# A nanobody against a thioredoxin-like protein from Chloroflexota

The surface covered by this nanobody lay at the C-terminal end of its target, a thioredoxin-like fold domain-containing protein from Chloroflexota. It consisted of a helix and a short tail, with aromatic and aliphatic side chains exposed beside a histidine and an arginine. All structures and binding effects described here were computed, and none was measured.

Target sequence: MLPLRVYVSATCTVCKYTYELIERLRTIRPDYPVEVIDLDQDSSKRPAFVFGTPTYVVGETVIALGNPELSTLLAWLDHIARVSI

Starting nanobody: QVQLQESGGGLVQPGGSLRLSCAASGLTSSNYDASWYRQAPGKERELVATTPPLTGTTQYADSVKGRFTISRDNAKNTVSLQMNSLKPEDTAVYYCNLFQLRTGSPNEYWGQGTQVTVSS

Folding the sequences together gives this model.
């Protein structure tokens, strides 16, 4: 499965909710690989298509700008897993 | 409400061809992944083909590579599966699946299925 990458930063006022959402996701789908990328610590890791934070990405596809509902995020991950052949 | 209608199934001899079609109504954009799945009697539903619209590449199950082609017409919101060189092992109910690439719910839609039977 392609990992979920979540880009965050110190200037992101809503990223505390991002961390809460990721913790809930890890509880429900402990098998799904999740990478949290803090752009203030690793600014060289910013892809050209990431313009703000939080940004949720699988492969090269932005699946959410801002914090999505947990059910929406799970539906995305389930879909990605099914079509990753 | 989004509704999917499959058509084009039927009975064909081995080596024959069929073209399945999936007409989507109620869609407001072409921003969706389109897929075909199939389920044979006594087997789990399996992915046959998928075509992402914005990134990634069209993918096929190994068992159908070179024989099946997925295509889409965004102006008509239709998705097709051209099936050539059909084998008895391709006998199944075929399902159209759309996954909308936007936040919100619901994101996923399924058709009712269309039967394909490959038999002499």
């Amino acid at each position: 499965m392609l990992p979920l990458r979540v880009y965050v930063s110190a200037t992101c006022t809503v990223c505390k909710y991002t961390y809460e959402l990721i913790e809930r996701l890890r509880t429900i789908r402990p098998d799904y690989p999740v990478e949290v990328i803090d752009l203030d610590q690793d600014s060289s890791k910013r892809p050209a298509f990431v313009f703000g934070t939080p940004t949720y990405v699988v492969g090269e596809t932005v699946i959410a700008l801002g914090n999505p509902e947990l059910s929406t995020l799970l539906a995305w991950l389930d879909h990605i897993a099914r079509v990753s052949i | 409400q989004v509704q999917l209608q499959e058509s084009g199934g039927g009975l064909v001899q081995p080596g024959g061809s069929l073209r399945l079609s999936c007409a989507a109504s109620g869609l407001t954009s072409s921003n969706y992944d389109a897929s075909w799945y199939r389920q044979a009697p006594g087997k789990e539903r399996e992915l046959v083909a998928t075509t992402p619209p914005l990134t990634g590449t069209t993918q096929y199950a190994d068992s159908v590579k070179g024989r099946f082609t997925i295509s889409r017409d965004n102006a008509k919101n239709t998705v097709s599966l051209q099936m050539n060189s059909l084998k008895p092992e391709d006998t199944a109910v075929y399902y159209c699946n759309l996954f909308q690439l936007r936040t919100g719910s619901p994101n996923e839609y399924w058709g009712q299925g269309t039967q394909v039977t490959v038999s002499s």

Numbering runs sequentially along each chain rather than by an antibody scheme. In the starting model, the binder's Phe99 lay against Ala75, Trp76 and His79 of the target helix, with Leu101 also on Trp76 and Asp33 at His79. The target's Arg82 made a hydrogen bond with the binder's Tyr37 and a salt bridge with its Glu108. Further along, the binder's Leu47, Thr50 and Gln59 covered the target's Val83 and Ile85.

Each mutant was built on the best design so far, called the parent, and compared with it.

## CDR1 and the target's histidine

Relative to the parent, changing aspartate 33 to threonine greatly weakened the predicted association. The binder's Asp33 had both touched the target's His79 and hydrogen-bonded to it, whereas the mutant could not be placed reliably on the target. Threonine is uncharged and branched, and its hydroxyl was probably a poor replacement for a carboxylate beside the imidazole.

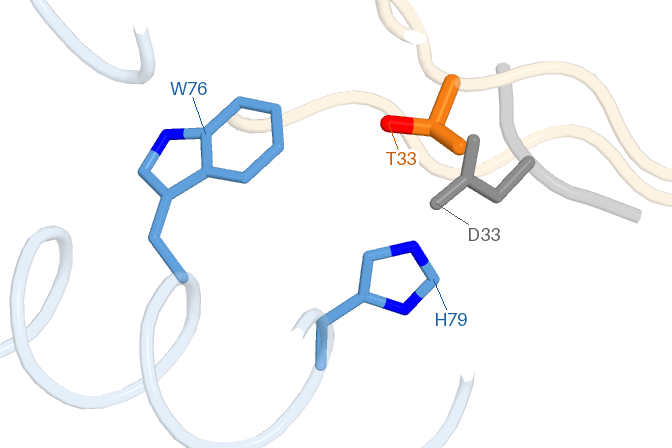
Aspartate 33 to threonine near the target's Trp76 and His79, with the old side chain gray, the new one orange and target residues blue. Here and below, any dashes link polar atoms that lie close in one sampled model; the text goes by what most predictions agree on, which may be fewer bonds.

With aspartate 33 changed to serine and arginine 102 to phenylalanine, binding was also expected to weaken sharply. The binder's Arg102, in CDR3, had only grazed the target's Trp76, and again no dependable pose emerged. The two effects could not be separated, but losing the carboxylate at His79 would account for both this mutant and the threonine one.

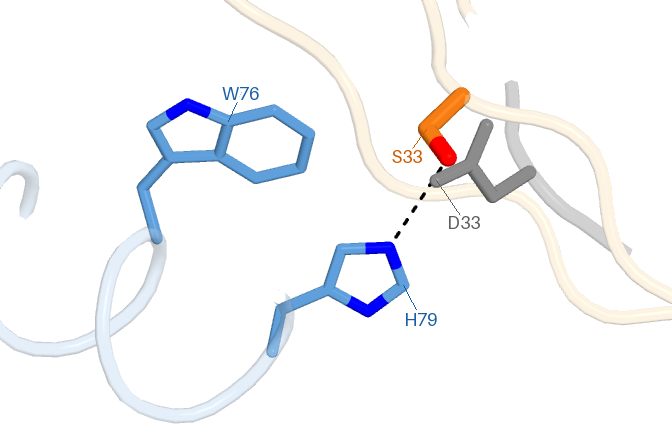
Aspartate 33 to serine, shown with the target's Trp76 and His79.

## The base of CDR3 and the helix face

The affinity of the asparagine 97 to valine mutant was estimated to be lower than the parent's. Asn97, at the base of the binder's CDR3, had made no lasting contact with the target, yet the mutant's pose was uncertain. The contacts offered no explanation, though the amide may have helped support the loop.

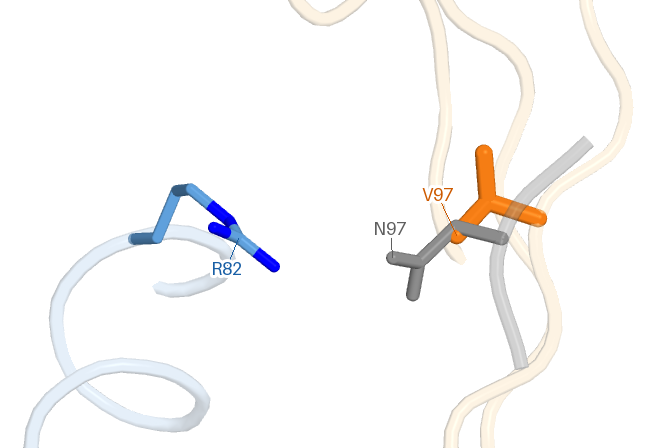
Asparagine 97 to valine, shown with the target's Arg82.

For threonine 50 to phenylalanine together with phenylalanine 99 to glycine, the predicted outlook was strongly negative. The binder's Thr50 had rested on the target's Val83, and its Phe99 had spanned Ala75, Trp76 and His79. The mutant had no reliable pose. Glycine removed a broad nonpolar surface while the new ring may have crowded Val83, and either could have been responsible. The starting design remained the parent.

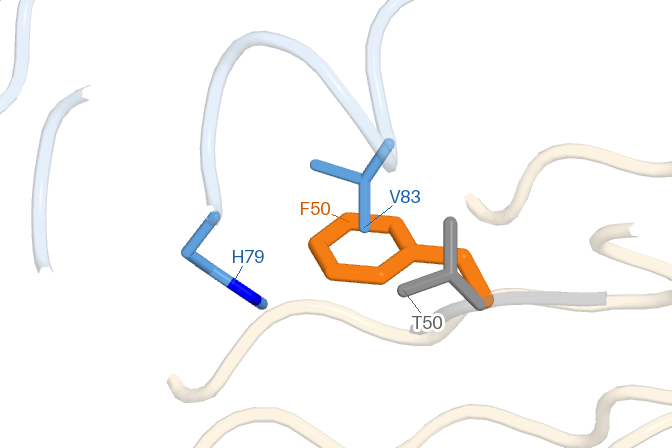
Threonine 50 to phenylalanine near the target's His79 and Val83, with the mutant laid onto the parent's pose.

## The CDR3 tip and the neighboring strand

Modelling threonine 103 to isoleucine suggested much better binding. The binder's Thr103 had merely brushed the target's Ile63, Ala64 and Thr72, whereas isoleucine settled against Val62 and Ala64, on a strand beside the helix. The binder's Gly104 also gained a main-chain hydrogen bond with the backbone of the target's Ile63, and its Pro106 came to rest on Thr72.

Isoleucine keeps threonine's branched shape but replaces the hydroxyl with a larger, nonpolar group. That seemed to suit this hydrophobic strand and to seat the loop where the backbones could pair. This mutant became the parent.

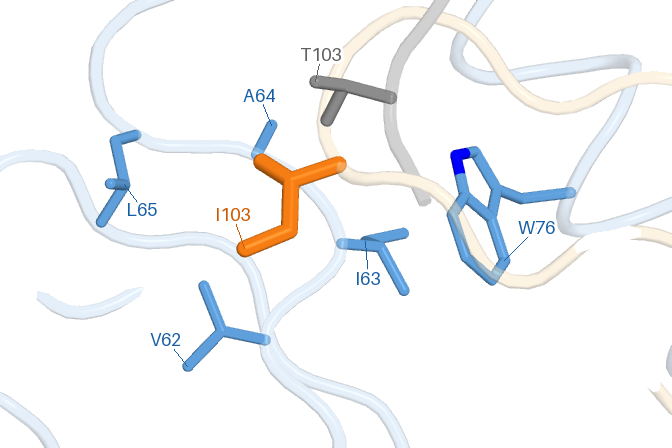
Threonine 103 to isoleucine beside the target's Val62, Ile63, Ala64, Leu65 and Trp76, with the old binder laid onto the new pose.

Relative to that parent, arginine 102 to glutamate combined with glycine 104 to asparagine strengthened the modelled association. The binder's Glu102 remained peripheral, skimming the target's Ile63 as well as Trp76. Its Asn104 kept the main-chain bond to Ile63, lay against Ala64 and added a hydrogen bond to the backbone of Leu65. An amide is well suited to the polar backbone groups of an exposed strand, which made asparagine the likelier contributor, although neither substitution was tested alone. Both were carried forward.

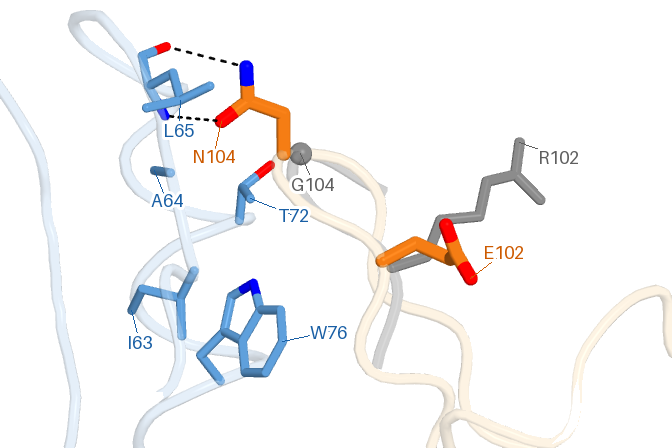
Glycine 104 to asparagine and arginine 102 to glutamate, with the target's Ile63, Ala64, Leu65, Thr72 and Trp76.

## CDR2 and the flanks of CDR3

When proline 52 was changed to valine and leucine 101 to phenylalanine, binding was predicted to weaken. The binder's Val52 reached the target's Val83, which proline had not steadily done, and Phe101 lay on Trp76 as leucine had. The binder's Leu47 and Thr55 both left Val83. Meanwhile its Thr55 met the target's Leu2, its Leu54 backbone hydrogen-bonded to Thr61, and its Gln59 bonded to the backbone of Ile85. The new contacts evidently brought no net benefit, and the parent was kept.

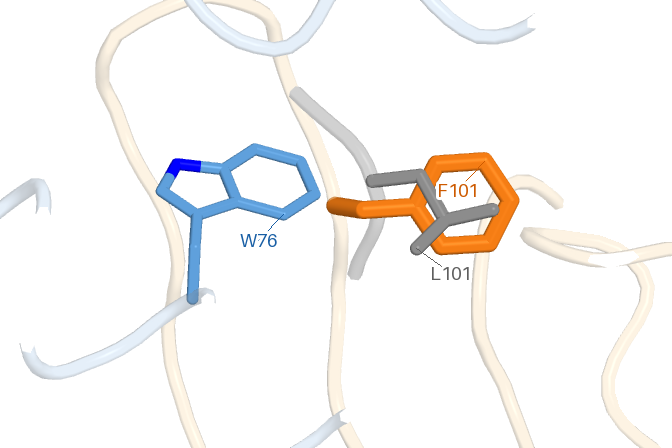
Leucine 101 to phenylalanine, shown with the target's Trp76.

The mutant pairing proline 52 to valine with glycine 56 to serine had an estimated affinity close to the parent's. The binder's Val52 again took up the target's Val83 as Leu47 and Thr55 lost it, and the contacts with the target's Leu2 and Ile85 backbone reappeared. Ser56, like the glycine, made no persistent contact. This looked like an even trade, so Phe101 became the likelier cause of the previous decline. Neither substitution was retained.

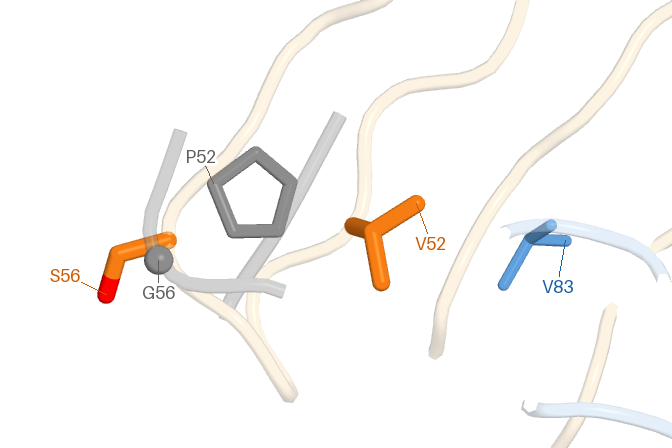
Proline 52 to valine and glycine 56 to serine, with the target's Val83.

For glutamine 100 to isoleucine with asparagine 107 to lysine, the computed binding outlook was positive. The binder's Gln100 had just grazed the target's Trp76, Asn107 had made no regular contact, and neither replacement engaged the target. The contacts therefore did not explain the gain, which might have come from the conformation of CDR3. The pair went into the new parent.

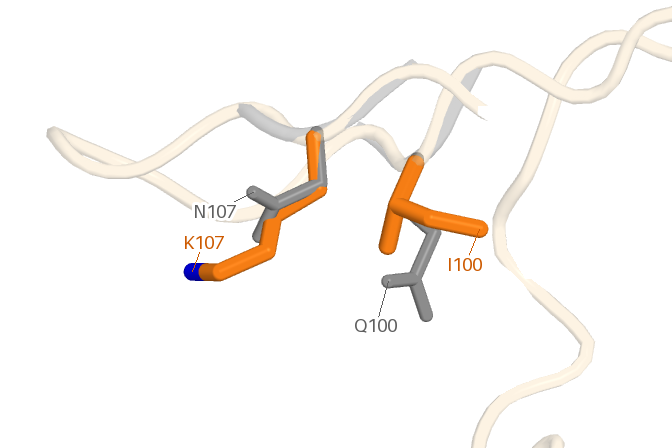
Glutamine 100 to isoleucine and asparagine 107 to lysine, with no target residue near enough to be drawn.

## The strand-facing pair

Calculations on isoleucine 103 to arginine with asparagine 104 to isoleucine suggested far poorer binding. The binder's Ile103 had by now covered the target's Val62, Ala64 and Leu65, but arginine found no stable contact. Ile104 lost asparagine's hydrogen bonds and its contact with Ala64, and only brushed Thr72. Elsewhere, the binder's Tyr37 released the target's Arg82, and its Leu54 left Ile80 while gaining a backbone bond to Thr61. Putting a charge at the nonpolar site and a hydrocarbon at the hydrogen-bonding site apparently detached the loop from the strand, though the share of each was unknown.

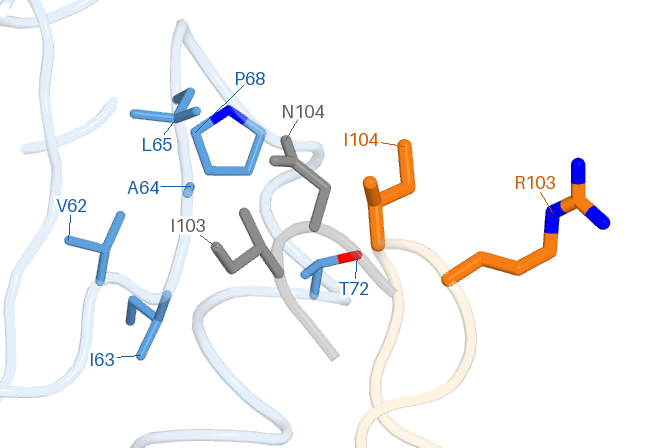
Asparagine 104 to isoleucine and isoleucine 103 to arginine, with the target's Val62, Ile63, Ala64, Leu65, Pro68 and Thr72.

## Around the target's tryptophan

Compared with the parent, alanine 34 to glycine plus leucine 101 to phenylalanine weakened the predicted association. Neither residue at binder position 34, in CDR1, engaged the target, and Phe101 still lay on the target's Trp76. However, the binder's Pro106 lost the target's Thr72 and its Thr55 lost Val83, suggesting a small shift in the fit.

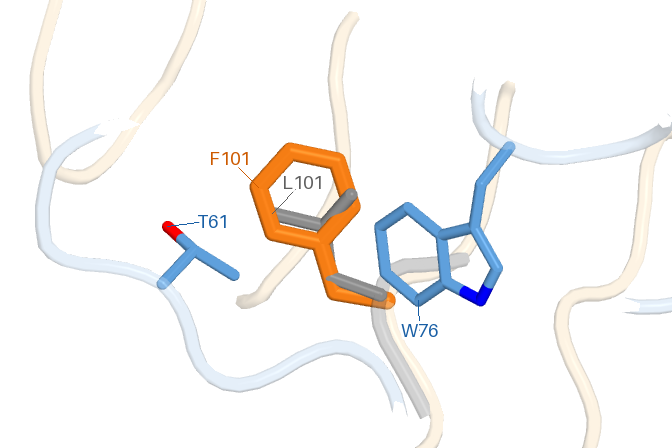
Leucine 101 to phenylalanine, shown with the target's Thr61 and Trp76.

With threonine 50 changed to methionine and phenylalanine 99 to glutamine, binding was expected to fall steeply. The binder's Met50 kept the contact with the target's Val83, but Gln99 held only His79, giving up Ala75 and Trp76. In CDR2, Leu54 came off the target's Ile80 and Thr55 off Val83. A flexible amide probably could not cover the helix as the flat ring had, although methionine may have contributed.

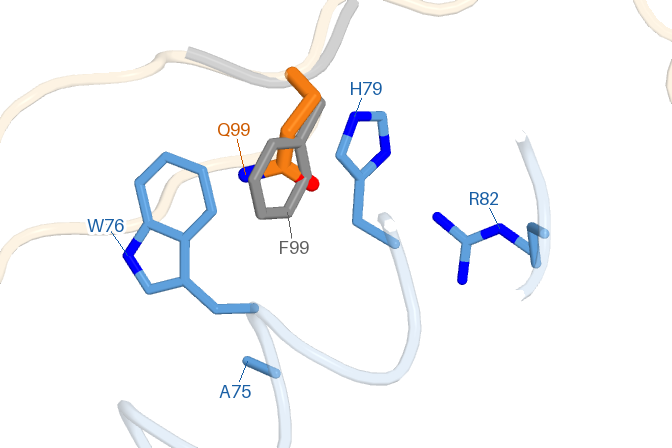
Phenylalanine 99 to glutamine, with the target's Ala75, Trp76, His79 and Arg82.

Leucine 101 to phenylalanine on its own gave an estimated affinity below the parent's. The ring still met the target's Trp76, but the binder's Pro106 again lost Thr72. This substitution was thus enough for a predicted loss, consistent with both double mutants that contained it. An aromatic partner for tryptophan can look attractive, but here the larger, stiffer side chain seemed to fit less well than leucine.

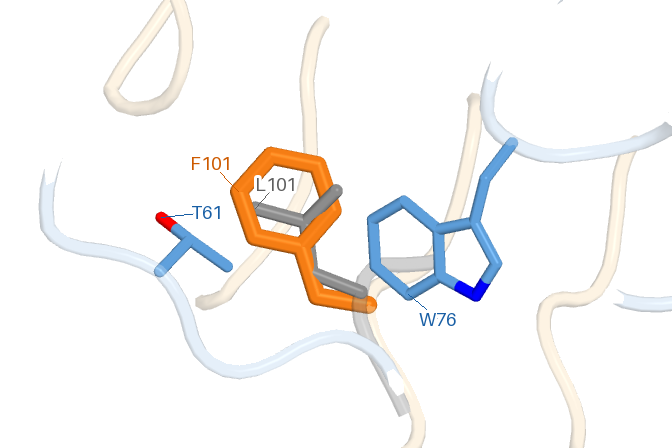
The single substitution of leucine 101 to phenylalanine, with the target's Thr61 and Trp76.

For phenylalanine 99 to arginine with leucine 101 to isoleucine, the predicted outlook was very unfavorable. The binder's Arg99 kept the target's His79 but lost Ala75 and Trp76, and brought a positive charge close to Arg82. Ile101 touched the target's Thr61 as well as Trp76, while the binder's Leu54 gained Val58 and its Gln59 lost Ile85. Lost nonpolar coverage and charge repulsion were plausible causes, and isoleucine's own effect remained unresolved.

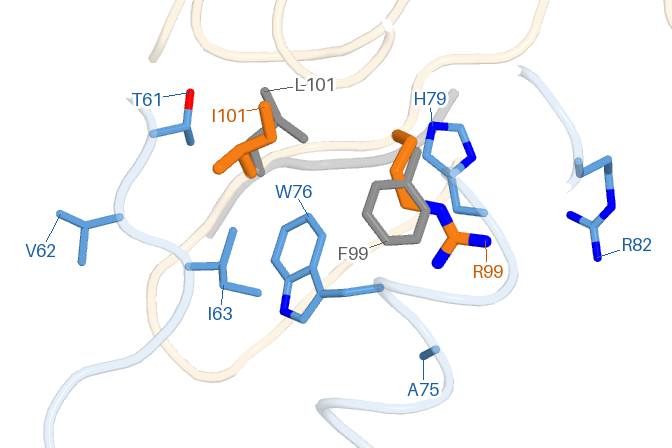
Phenylalanine 99 to arginine and leucine 101 to isoleucine, with the target's Thr61, Val62, Ile63, Ala75, Trp76, His79 and Arg82.

Modelling threonine 50 to proline with leucine 101 to tyrosine suggested poorer binding. The binder's Pro50 stayed on the target's Val83, and Tyr101 reached Thr61 as well as Trp76. CDR2 rearranged: Pro53 met the target's Val83, Thr55 moved from Val83 to Val58, and Leu54 lost Ile80. The result agreed with a ring being unwelcome at binder position 101, but proline could equally have distorted CDR2. The parent stood.

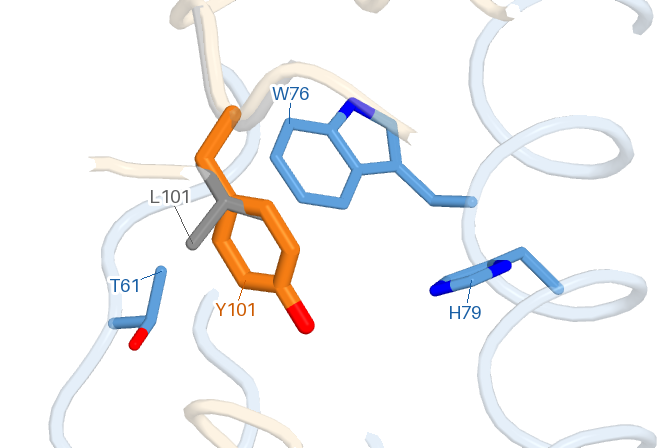
Leucine 101 to tyrosine, with the target's Thr61, Trp76 and His79.

## The outer edge of CDR2

Relative to the parent, glycine 56 to serine alone left the predicted association essentially unchanged. Neither residue at this binder position made a lasting contact, and the only addition was the binder's Tyr37 resting against the target's Arg82. The position seemed to tolerate a small side chain without profiting from it, and serine was not adopted.

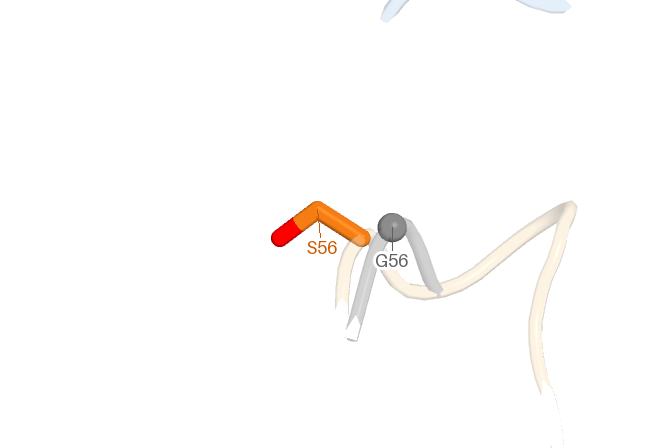
Glycine 56 to serine, with no target residue near enough to be drawn.

## The interface as a whole

The best design carried glutamine 100 to isoleucine, arginine 102 to glutamate, threonine 103 to isoleucine, glycine 104 to asparagine and asparagine 107 to lysine, all in CDR3. It was predicted to bind far better than the starting nanobody, and its interface was modelled with confidence.

Final nanobody: QVQLQESGGGLVQPGGSLRLSCAASGLTSSNYDASWYRQAPGKERELVATTPPLTGTTQYADSVKGRFTISRDNAKNTVSLQMNSLKPEDTAVYYCNLFILEINSPKEYWGQGTQVTVSS

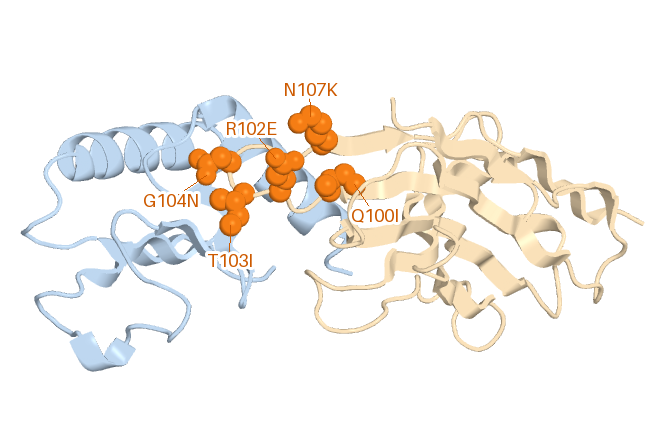
The final complex, with the target pale blue, the binder pale orange and side chains that differ from the start as orange spheres.

The predictions favored a binder that held the target's helix and the adjacent strand together. On the helix, they favored aspartate at binder position 33 for the target's His79, phenylalanine at 99 across Ala75, Trp76 and His79, and leucine at 101 on Trp76. On the strand, they favored a branched nonpolar side chain at binder position 103 against the target's Val62, Ala64 and Leu65. Beside it, asparagine at 104 supplied hydrogen bonds to the target's backbone.

The binder's Tyr37 and Glu108 held the target's Arg82, its Pro106 lay on Thr72 and Trp76, and its Leu47, Leu54, Thr55 and Gln59 covered the far end of the site. These were never varied, so their importance was untested. The binder's Thr50 was replaced only alongside other substitutions, always with a predicted loss.

The predictions argued against small hydroxyl side chains at binder position 33, valine at 97 and aromatic rings at 101. They also disfavored every mutant that gave up Phe99, and the one that reversed the nonpolar and polar roles of 103 and 104. Rearranging CDR2 contacts brought no predicted gain, whereas the largest came from a nonpolar side chain that seated CDR3 on the target's strand.